# Fitting an antibody to a charged patch on an Smr/MutS family protein

How do you grip a surface where acids and bases sit side by side? This site on an Smr/MutS family protein spreads both across a helix, a strand and nearby loops, so a charge that attracts one residue may repel its neighbor. All structures and binding changes described here are computed predictions, not measurements.

Target: MSKGHLQIDARIDLHGRRVADAHQAVHDFLKRAHGEGACVVLIVTGKGGARPGTGSAFSDGEIGILRRQAPLWLADPRLRHVVAAFGEASPTHGGAGALYVRLRRR

Starting antibody Fv: VH: EVQLQESGPSLVKPSQTLSLTCSVTGDSVSLNVWSWIRKFPGNKLEYMGYILISGRTGYHPSLKSRISITRDTSKNQHYLQLSSVTTEDTATYYCANTDYNYWGEGTLVTVSA VL: DIVLTQSPATLSVTPGDSVSLSCRASQSIDDALHWYQQKSHESPRLLIKYASTRLSGIPSRFSGSGSGTDFTLSINSVETEDFGMYFCQQSYSSPYTFGGGTKLEIK

This is the structural model for those sequences.
Amino acid sequence: MSKGHLQIDARIDLHGRRVADAHQAVHDFLKRAHGEGACVVLIVTGKGGARPGTGSAFSDGEIGILRRQAPLWLADPRLRHVVAAFGEASPTHGGAGALYVRLRRR
Amino acid sequence: EVQLQESGPSLVKPSQTLSLTCSVTGDSVSLNVWSWIRKFPGNKLEYMGYILISGRTGYHPSLKSRISITRDTSKNQHYLQLSSVTTEDTATYYCANTDYNYWGEGTLVTVSA
Amino acid sequence: DIVLTQSPATLSVTPGDSVSLSCRASQSIDDALHWYQQKSHESPRLLIKYASTRLSGIPSRFSGSGSGTDFTLSINSVETEDFGMYFCQQSYSSPYTFGGGTKLEIK
């Protein structure tokens, strides 16, 4: 694959989800995307933290938690057969507020 | 709220191509995965295939030579084409996003001479 | 292809009865099994995902269990709105497949 032309097969947006709901949603999403033969997927967490003048929906602290927790969820041993690698998305796909996840082949 | 609606002919002759449209409102067709599922007389369901965000498709092997799933982002629609139909393709056709449990109402297509 | 075999094909019951519907996979699919309800002239409705996770808004009388090859949907105290078709569906690997369905009908 060309390094500069990453194509996303599926994505999930976790904005507005509570942490427990987001964790389950990520788990379900990765299993399904893996079953569909997706190669690279995007998980949008939002950036969280102190953004001047924004009162995002009732979960600013939860958006920051999602950003910090999603990498831990992806490293879960139960997902080793699904997740090959992950990292921060390019600016075009959300930068620090999103993660690329490379899935293992089926 | 995301809404899906199938449209297309209710009657198709054998050997023709069945063409169906799924119109999507409340979400962008280019930002999700979209599927087609059909229900035969006798209440059997078949997961026909899907189109990924990248545009890559996955098709049921029994349909692989006859099926095409495509999309048009400017119209916010995705499409099913099934070529060389026979009476065994008579079914109710649904467009769906099964990850989020969004379903169209379904459209009955009868293949008959 | 992964074959899902549902049994029985038909269950005739009286409202208030408790029932169990079976789905058996031709190979292990871990917990990647989902249960749908479909009533006449309606779209399928997802009840249970990943063997046992009930979707929001689904009555608690519905529950799912199983893993690997053997899965069960249980309906505790069937209500009149529960009659219709029930399908299992696997998302373990493409092509995704459905079971043949179980018709739940009034005795």

HC and LC mark the binder's heavy and light chains, and residues without either label belong to the target. Numbering is sequential along each chain. Each mutant is built from and compared with the current lead, initially the starting design.

## LC p.Tyr50Asn

Q: What happens to binding with LC p.Tyr50Asn?

A: Predicted binding is roughly unchanged, so the current lead stays. In CDR-L2, LC Tyr50 hydrogen-bonds to the Asp28 backbone and rests against Asp28 and Lys31. Asparagine loses Lys31 but still touches and hydrogen-bonds to Asp28, which may be enough.

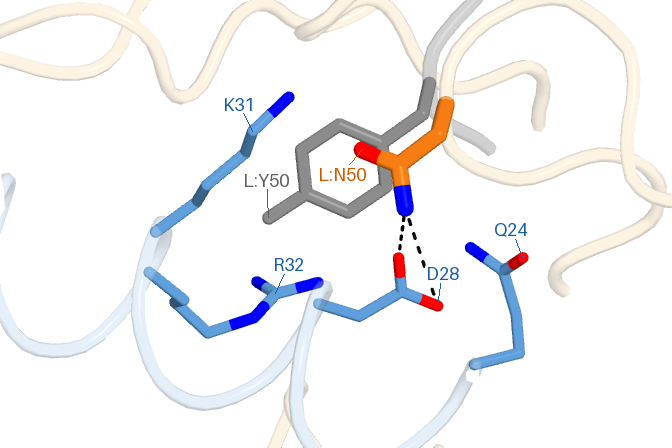
LC p.Tyr50Asn, with the old side chain gray, the new one orange, and target residues Gln24, Asp28, Lys31 and Arg32 blue. In every panel, a dashed line is a polar contact in that particular model; the text goes by what most predictions agree on, which may be fewer bonds.

## HC p.Ser54Arg and LC p.Asp31Glu

Q: Do these edits make the binder stick better?

A: No, predicted binding worsens. HC Ser54 pairs backbones with Ile8 and hydrogen-bonds to Asp9, while LC Asp31 forms a salt bridge with Lys31. Longer side chains may spoil that spacing, but the mutant cannot be placed reliably.

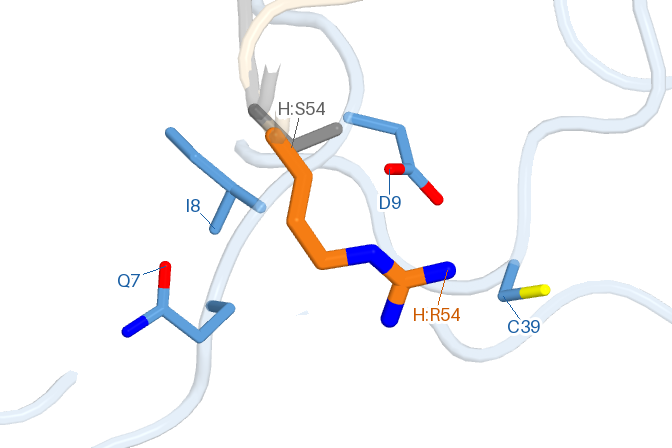
HC p.Ser54Arg near Gln7, Ile8, Asp9 and Cys39.

## LC p.Tyr50Asp and LC p.Tyr92Gly

Q: True or false: this pair weakens binding.

A: False; predicted binding hardly shifts, and neither edit is kept. LC Asp50 still touches Asp28 but trades tyrosine's hydrogen bond for a like-charge encounter. In CDR-L3, glycine loses the backbone hydrogen bond that LC Tyr92 makes to Arg106.

Nearby, the salt bridge from LC Lys49 to Asp28 disappears, while LC Asp30 gains one to Lys31. Gains and losses may roughly cancel.

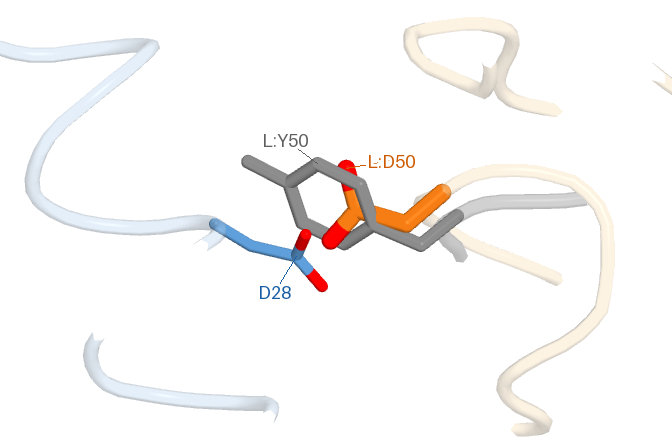
LC p.Tyr50Asp beside Asp28, with the old binder laid onto the new pose.

## LC p.Tyr50Asp

Q: How does binding shift, if at all, with this edit alone?

A: The prediction shifts downward. No dependable pose emerges, but repulsion from Asp28 is a plausible cost of replacing the ring with an acid. The previous mutant suggests that LC p.Tyr92Gly offsets this cost, though how is unclear.

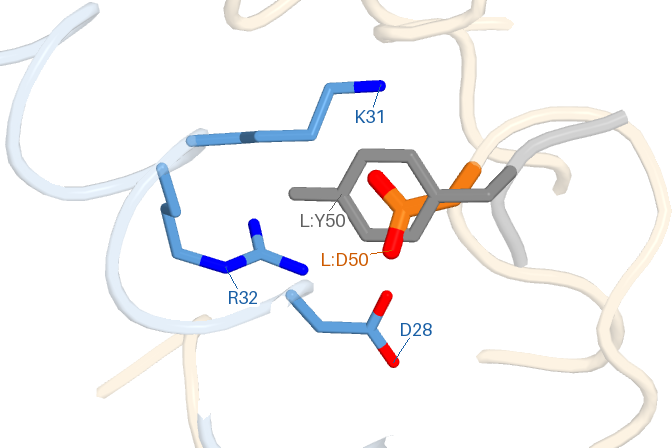
LC p.Tyr50Asp near Asp28, Lys31 and Arg32.

## HC p.Tyr50His and HC p.Leu52Ile

Q: Is this CDR-H2 pair neutral for binding?

A: No, it is predicted to be detrimental. HC Tyr50 hydrogen-bonds to the Glu36 backbone, and HC Leu52 lies against Asp9 and Glu36. Histidine's shorter reach or isoleucine's earlier branch could disturb this fit, although the new contacts are uncertain.

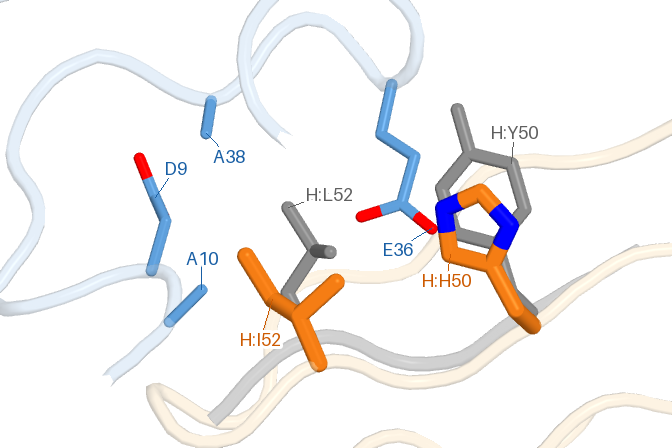
HC p.Tyr50His and HC p.Leu52Ile laid onto the earlier pose, near Asp9, Ala10, Glu36 and Ala38.

## HC p.Leu52Lys and LC p.Tyr50Arg

Q: What happens if we go with these two basic residues?

A: Modelled binding gets weaker. HC Leu52 touches Asp9 and Glu36, and LC Tyr50 touches Asp28, so both positions face acids. Yet no convincing pose results, suggesting that opposite charge alone cannot replace a good fit.

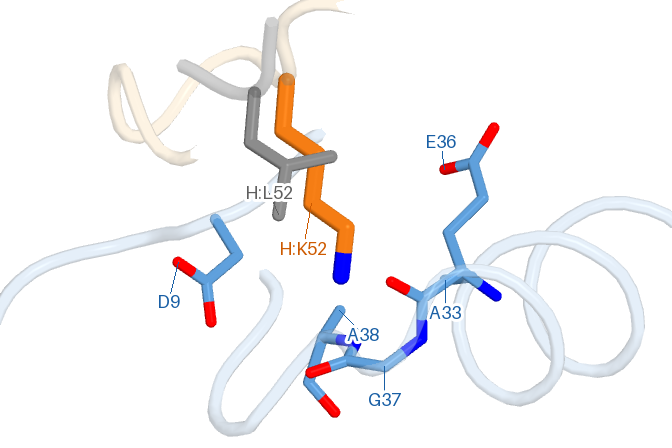
HC p.Leu52Lys laid onto the earlier pose, near Asp9, Glu36, Gly37 and Ala38.

## HC p.Val33Tyr and LC p.Ser94Thr

Q: Does this pair tighten the binder's hold?

A: No, binding is predicted to suffer. HC Val33 in CDR-H1 sits against Ala10, and LC Ser94 in CDR-L3 just grazes Gly35. Extra bulk could crowd either spot, but the mutant's placement is too uncertain to tell.

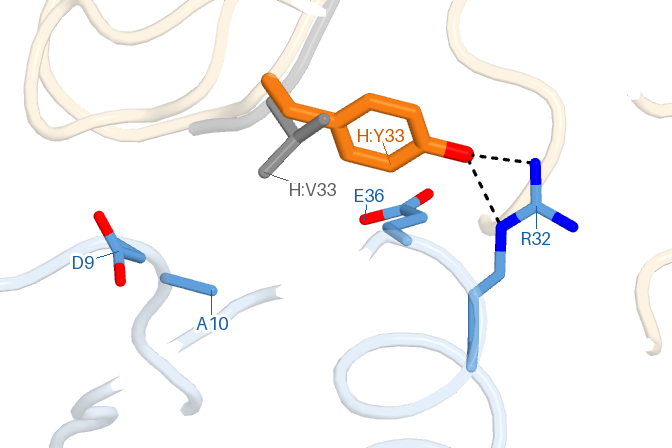
HC p.Val33Tyr near Asp9, Ala10, Arg32 and Glu36.

## HC p.Leu52Glu and HC p.Ile53Val

Q: True or false: these edits make a weaker binder.

A: True, according to the prediction. Glutamate puts an acid where leucine meets Asp9 and Glu36. Valine trims HC Ile53, which lies along Asp9, Ala10 and Arg11 and pairs backbones with Asp9. Without a trustworthy pose, repulsion and lost packing both remain candidates.

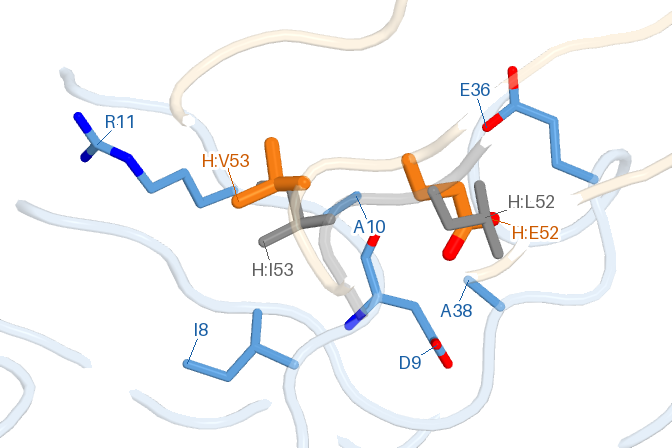
HC p.Leu52Glu and HC p.Ile53Val laid onto the earlier pose, near Asp9, Ala10, Arg11 and Glu36.

## HC p.Val33Ala

Q: Which way, if any, does HC p.Val33Ala move binding?

A: Computed binding moves down. The new geometry is unresolved, but alanine's lone methyl group may fall short of Ala10, which valine reaches.

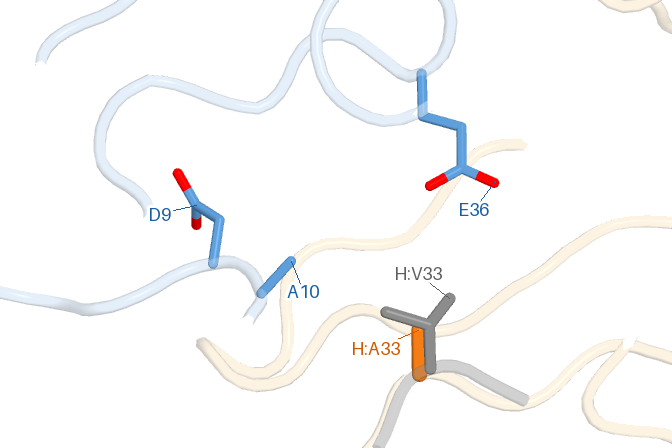
HC p.Val33Ala near Asp9, Ala10 and Glu36.

## HC p.Leu52Arg

Q: Is HC p.Leu52Arg a neutral change?

A: No, it is expected to hurt binding. Arginine could in principle pair with Asp9 or Glu36, yet no reliable complex emerges. Leucine's contact with these acids may depend more on nonpolar surface than on their charge.

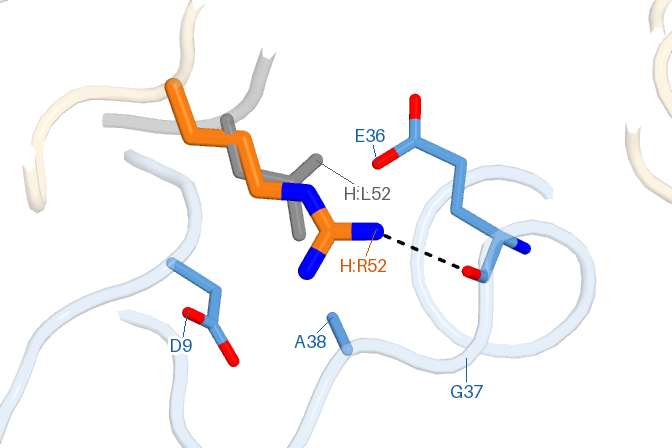
HC p.Leu52Arg near Asp9, Glu36, Gly37 and Ala38.

## HC p.Tyr50Ile

Q: What does HC p.Tyr50Ile do to binding?

A: Predicted binding weakens. Isoleucine has neither tyrosine's ring to lay against Glu36 nor its hydroxyl to offer that residue's backbone. Either loss could matter, though the mutant's pose is in doubt.

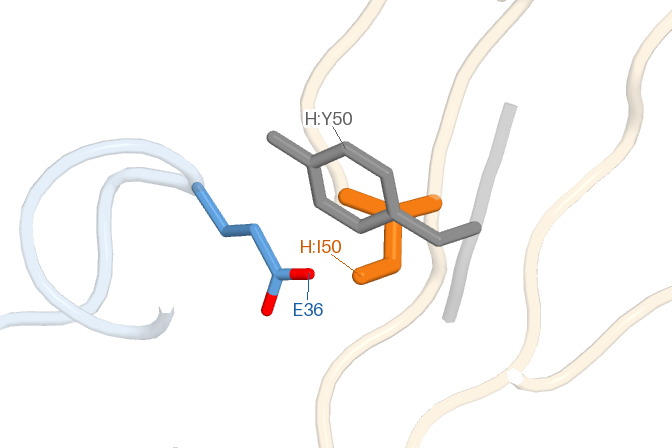
HC p.Tyr50Ile beside Glu36.

## HC p.Ser54Thr

Q: Does HC p.Ser54Thr help the binder stick?

A: No, modelled binding gets worse. Threonine keeps the hydroxyl but adds a methyl group where serine meets Ile8 and Asp9. Its contacts are uncertain, but a cramped site would also fit the earlier arginine-containing mutant.

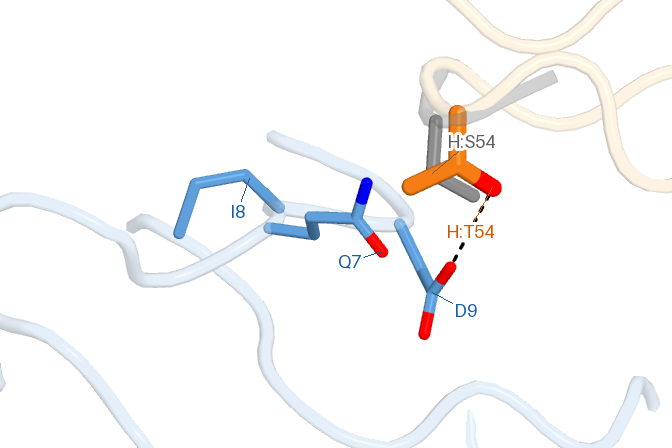
HC p.Ser54Thr near Gln7, Ile8 and Asp9.

## HC p.Asp99Ser and LC p.Ala32Asp

Q: True or false: this pair weakens binding.

A: False; predicted binding is far stronger, and this mutant becomes the current lead. HC Asp99 in CDR-H3 forms a salt bridge with Arg32 but sits near the like-charged Glu36. Serine only brushes both. In CDR-L1, LC Ala32 has no steady contact, whereas aspartate bridges to Lys31.

LC Ser91 also gains contact with Arg32, and LC Tyr92 engages Arg106 more fully. Relieved repulsion and the new salt bridge may both help, but their shares cannot be separated.

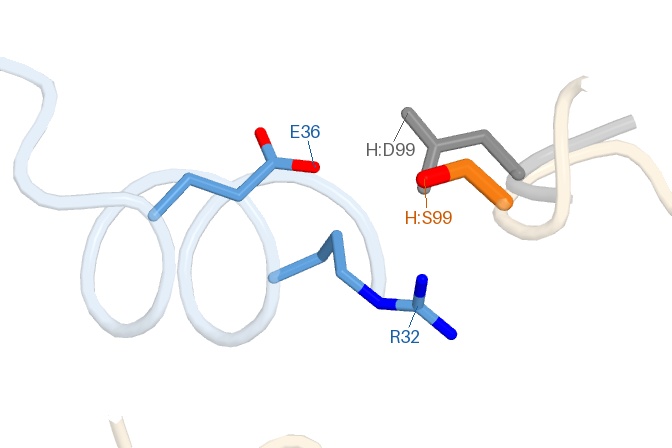
HC p.Asp99Ser near Arg32 and Glu36.

## HC p.Leu52Phe

Q: How does binding shift, if at all, with HC p.Leu52Phe?

A: The prediction shifts upward, and the edit joins the current lead. Phenylalanine keeps leucine's contacts with Asp9 and Glu36 and extends to Gly37 and Ala38. A flat, uncharged ring probably suits the surface these small residues leave open.

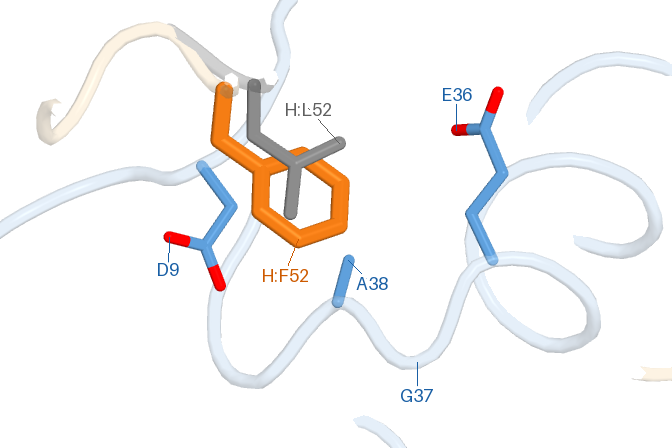
HC p.Leu52Phe near Asp9, Glu36, Gly37 and Ala38.

## LC p.Ser91Ile

Q: Is this CDR-L3 edit neutral?

A: No, predicted binding is far worse. Serine lies against Arg32, while isoleucine makes no lasting target contact. Hydrogen bonds to Arg32 from HC Tyr47 and HC Thr98 also vanish, suggesting that the bulkier side chain disrupts the arginine's surroundings.

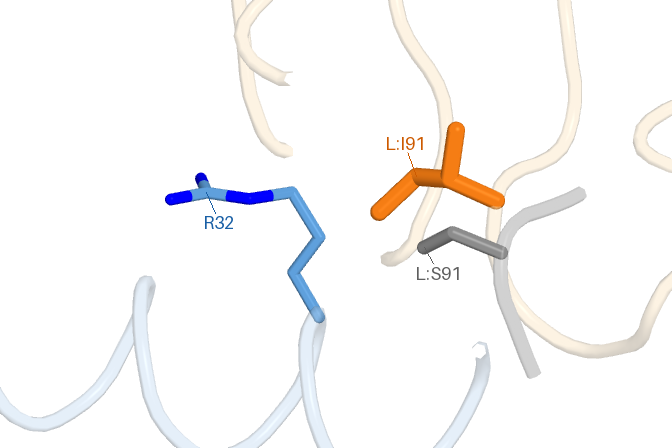
LC p.Ser91Ile beside Arg32.

## HC p.Leu31Phe and LC p.Asp32Gln

Q: What happens to binding with this pair?

A: It is predicted to get much weaker. HC Leu31 rests against Arg11, which phenylalanine only skims. LC Gln32 touches Lys31 but loses the salt bridge, and Arg32 loses hydrogen bonds with HC Tyr47 and LC Tyr96. The missing charge is a plausible cause, though neither edit is tested alone.

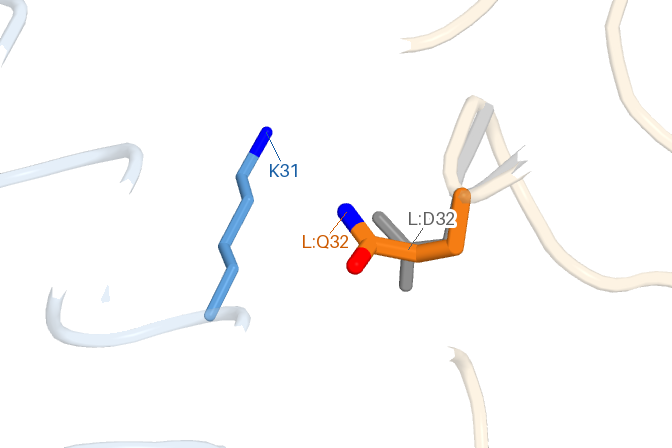
LC p.Asp32Gln beside Lys31.

## LC p.Ser94Ala and LC p.Tyr96Phe

Q: Does removing these CDR-L3 hydroxyls make the binder stick better?

A: Yes, predicted binding improves, and both edits are kept. LC Ala94 retains the backbone pairing with Gly35 but loses serine's side-chain hydrogen bond. LC Phe96 still covers Arg32, Gly35 and Glu36 without tyrosine's hydrogen bonds.

The contacts alone do not explain the gain. Perhaps those bonds fail to repay the cost of stripping water from the hydroxyls.

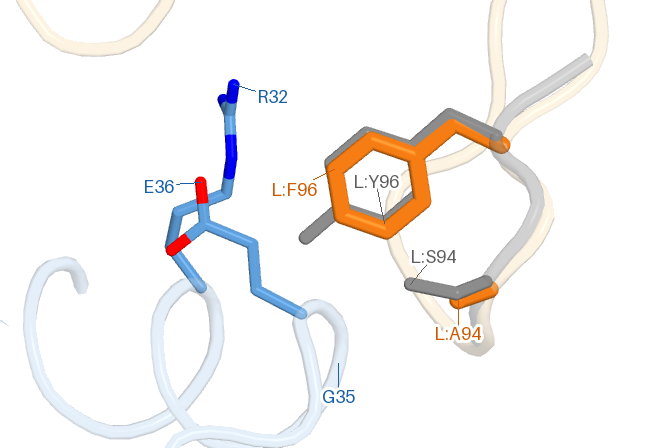
LC p.Ser94Ala and LC p.Tyr96Phe near Arg32, Gly35 and Glu36.

## The resulting design

The best design carries HC p.Leu52Phe, HC p.Asp99Ser, LC p.Ala32Asp, LC p.Ser94Ala and LC p.Tyr96Phe. It is predicted to bind far better than the start, with a confidently modelled interface.

Final sequence: VH: EVQLQESGPSLVKPSQTLSLTCSVTGDSVSLNVWSWIRKFPGNKLEYMGYIFISGRTGYHPSLKSRISITRDTSKNQHYLQLSSVTTEDTATYYCANTSYNYWGEGTLVTVSA VL: DIVLTQSPATLSVTPGDSVSLSCRASQSIDDDLHWYQQKSHESPRLLIKYASTRLSGIPSRFSGSGSGTDFTLSINSVETEDFGMYFCQQSYSAPFTFGGGTKLEIK

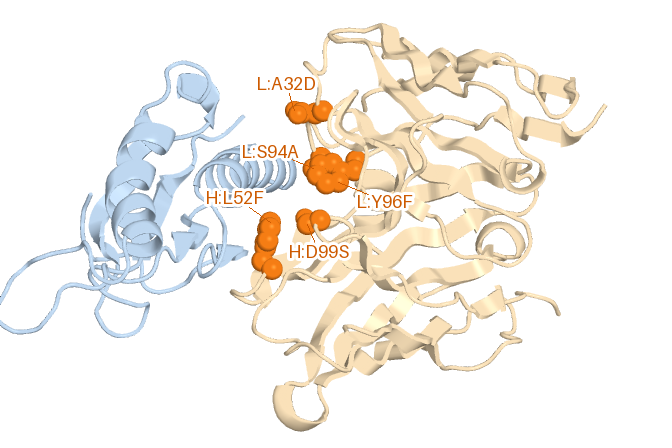
The final complex, with the target pale blue, the binder pale orange, and side chains that differ from the start as orange spheres.

## What this target wants

Along the target's Ile8 to Arg11 stretch, the predictions favor backbone pairing through HC Ile53 and a small HC Ser54, with HC Val33 against Ala10 and HC Arg56 bridging to Asp9. Around Gly35 to Ala38 they favor aromatic rings: HC Tyr50, HC Phe52 and LC Phe96.

On the helix, the favored design meets Lys31 with acids at LC 31 and LC 32, and Asp28 with LC Lys49 and LC Tyr50, where asparagine is also tolerated. Arg32 takes hydrogen bonds from the uncharged HC Tyr47 and HC Thr98, with small serines nearby at HC 99 and LC 91. Beyond the helix, LC Tyr92 holds Arg106.

The predictions argue against charge at HC 52, extra bulk at HC 54 or LC 91, and shrinking HC 33 or HC 50. Acids beside Asp28 or Glu36 also look risky, though some of that evidence comes from paired edits.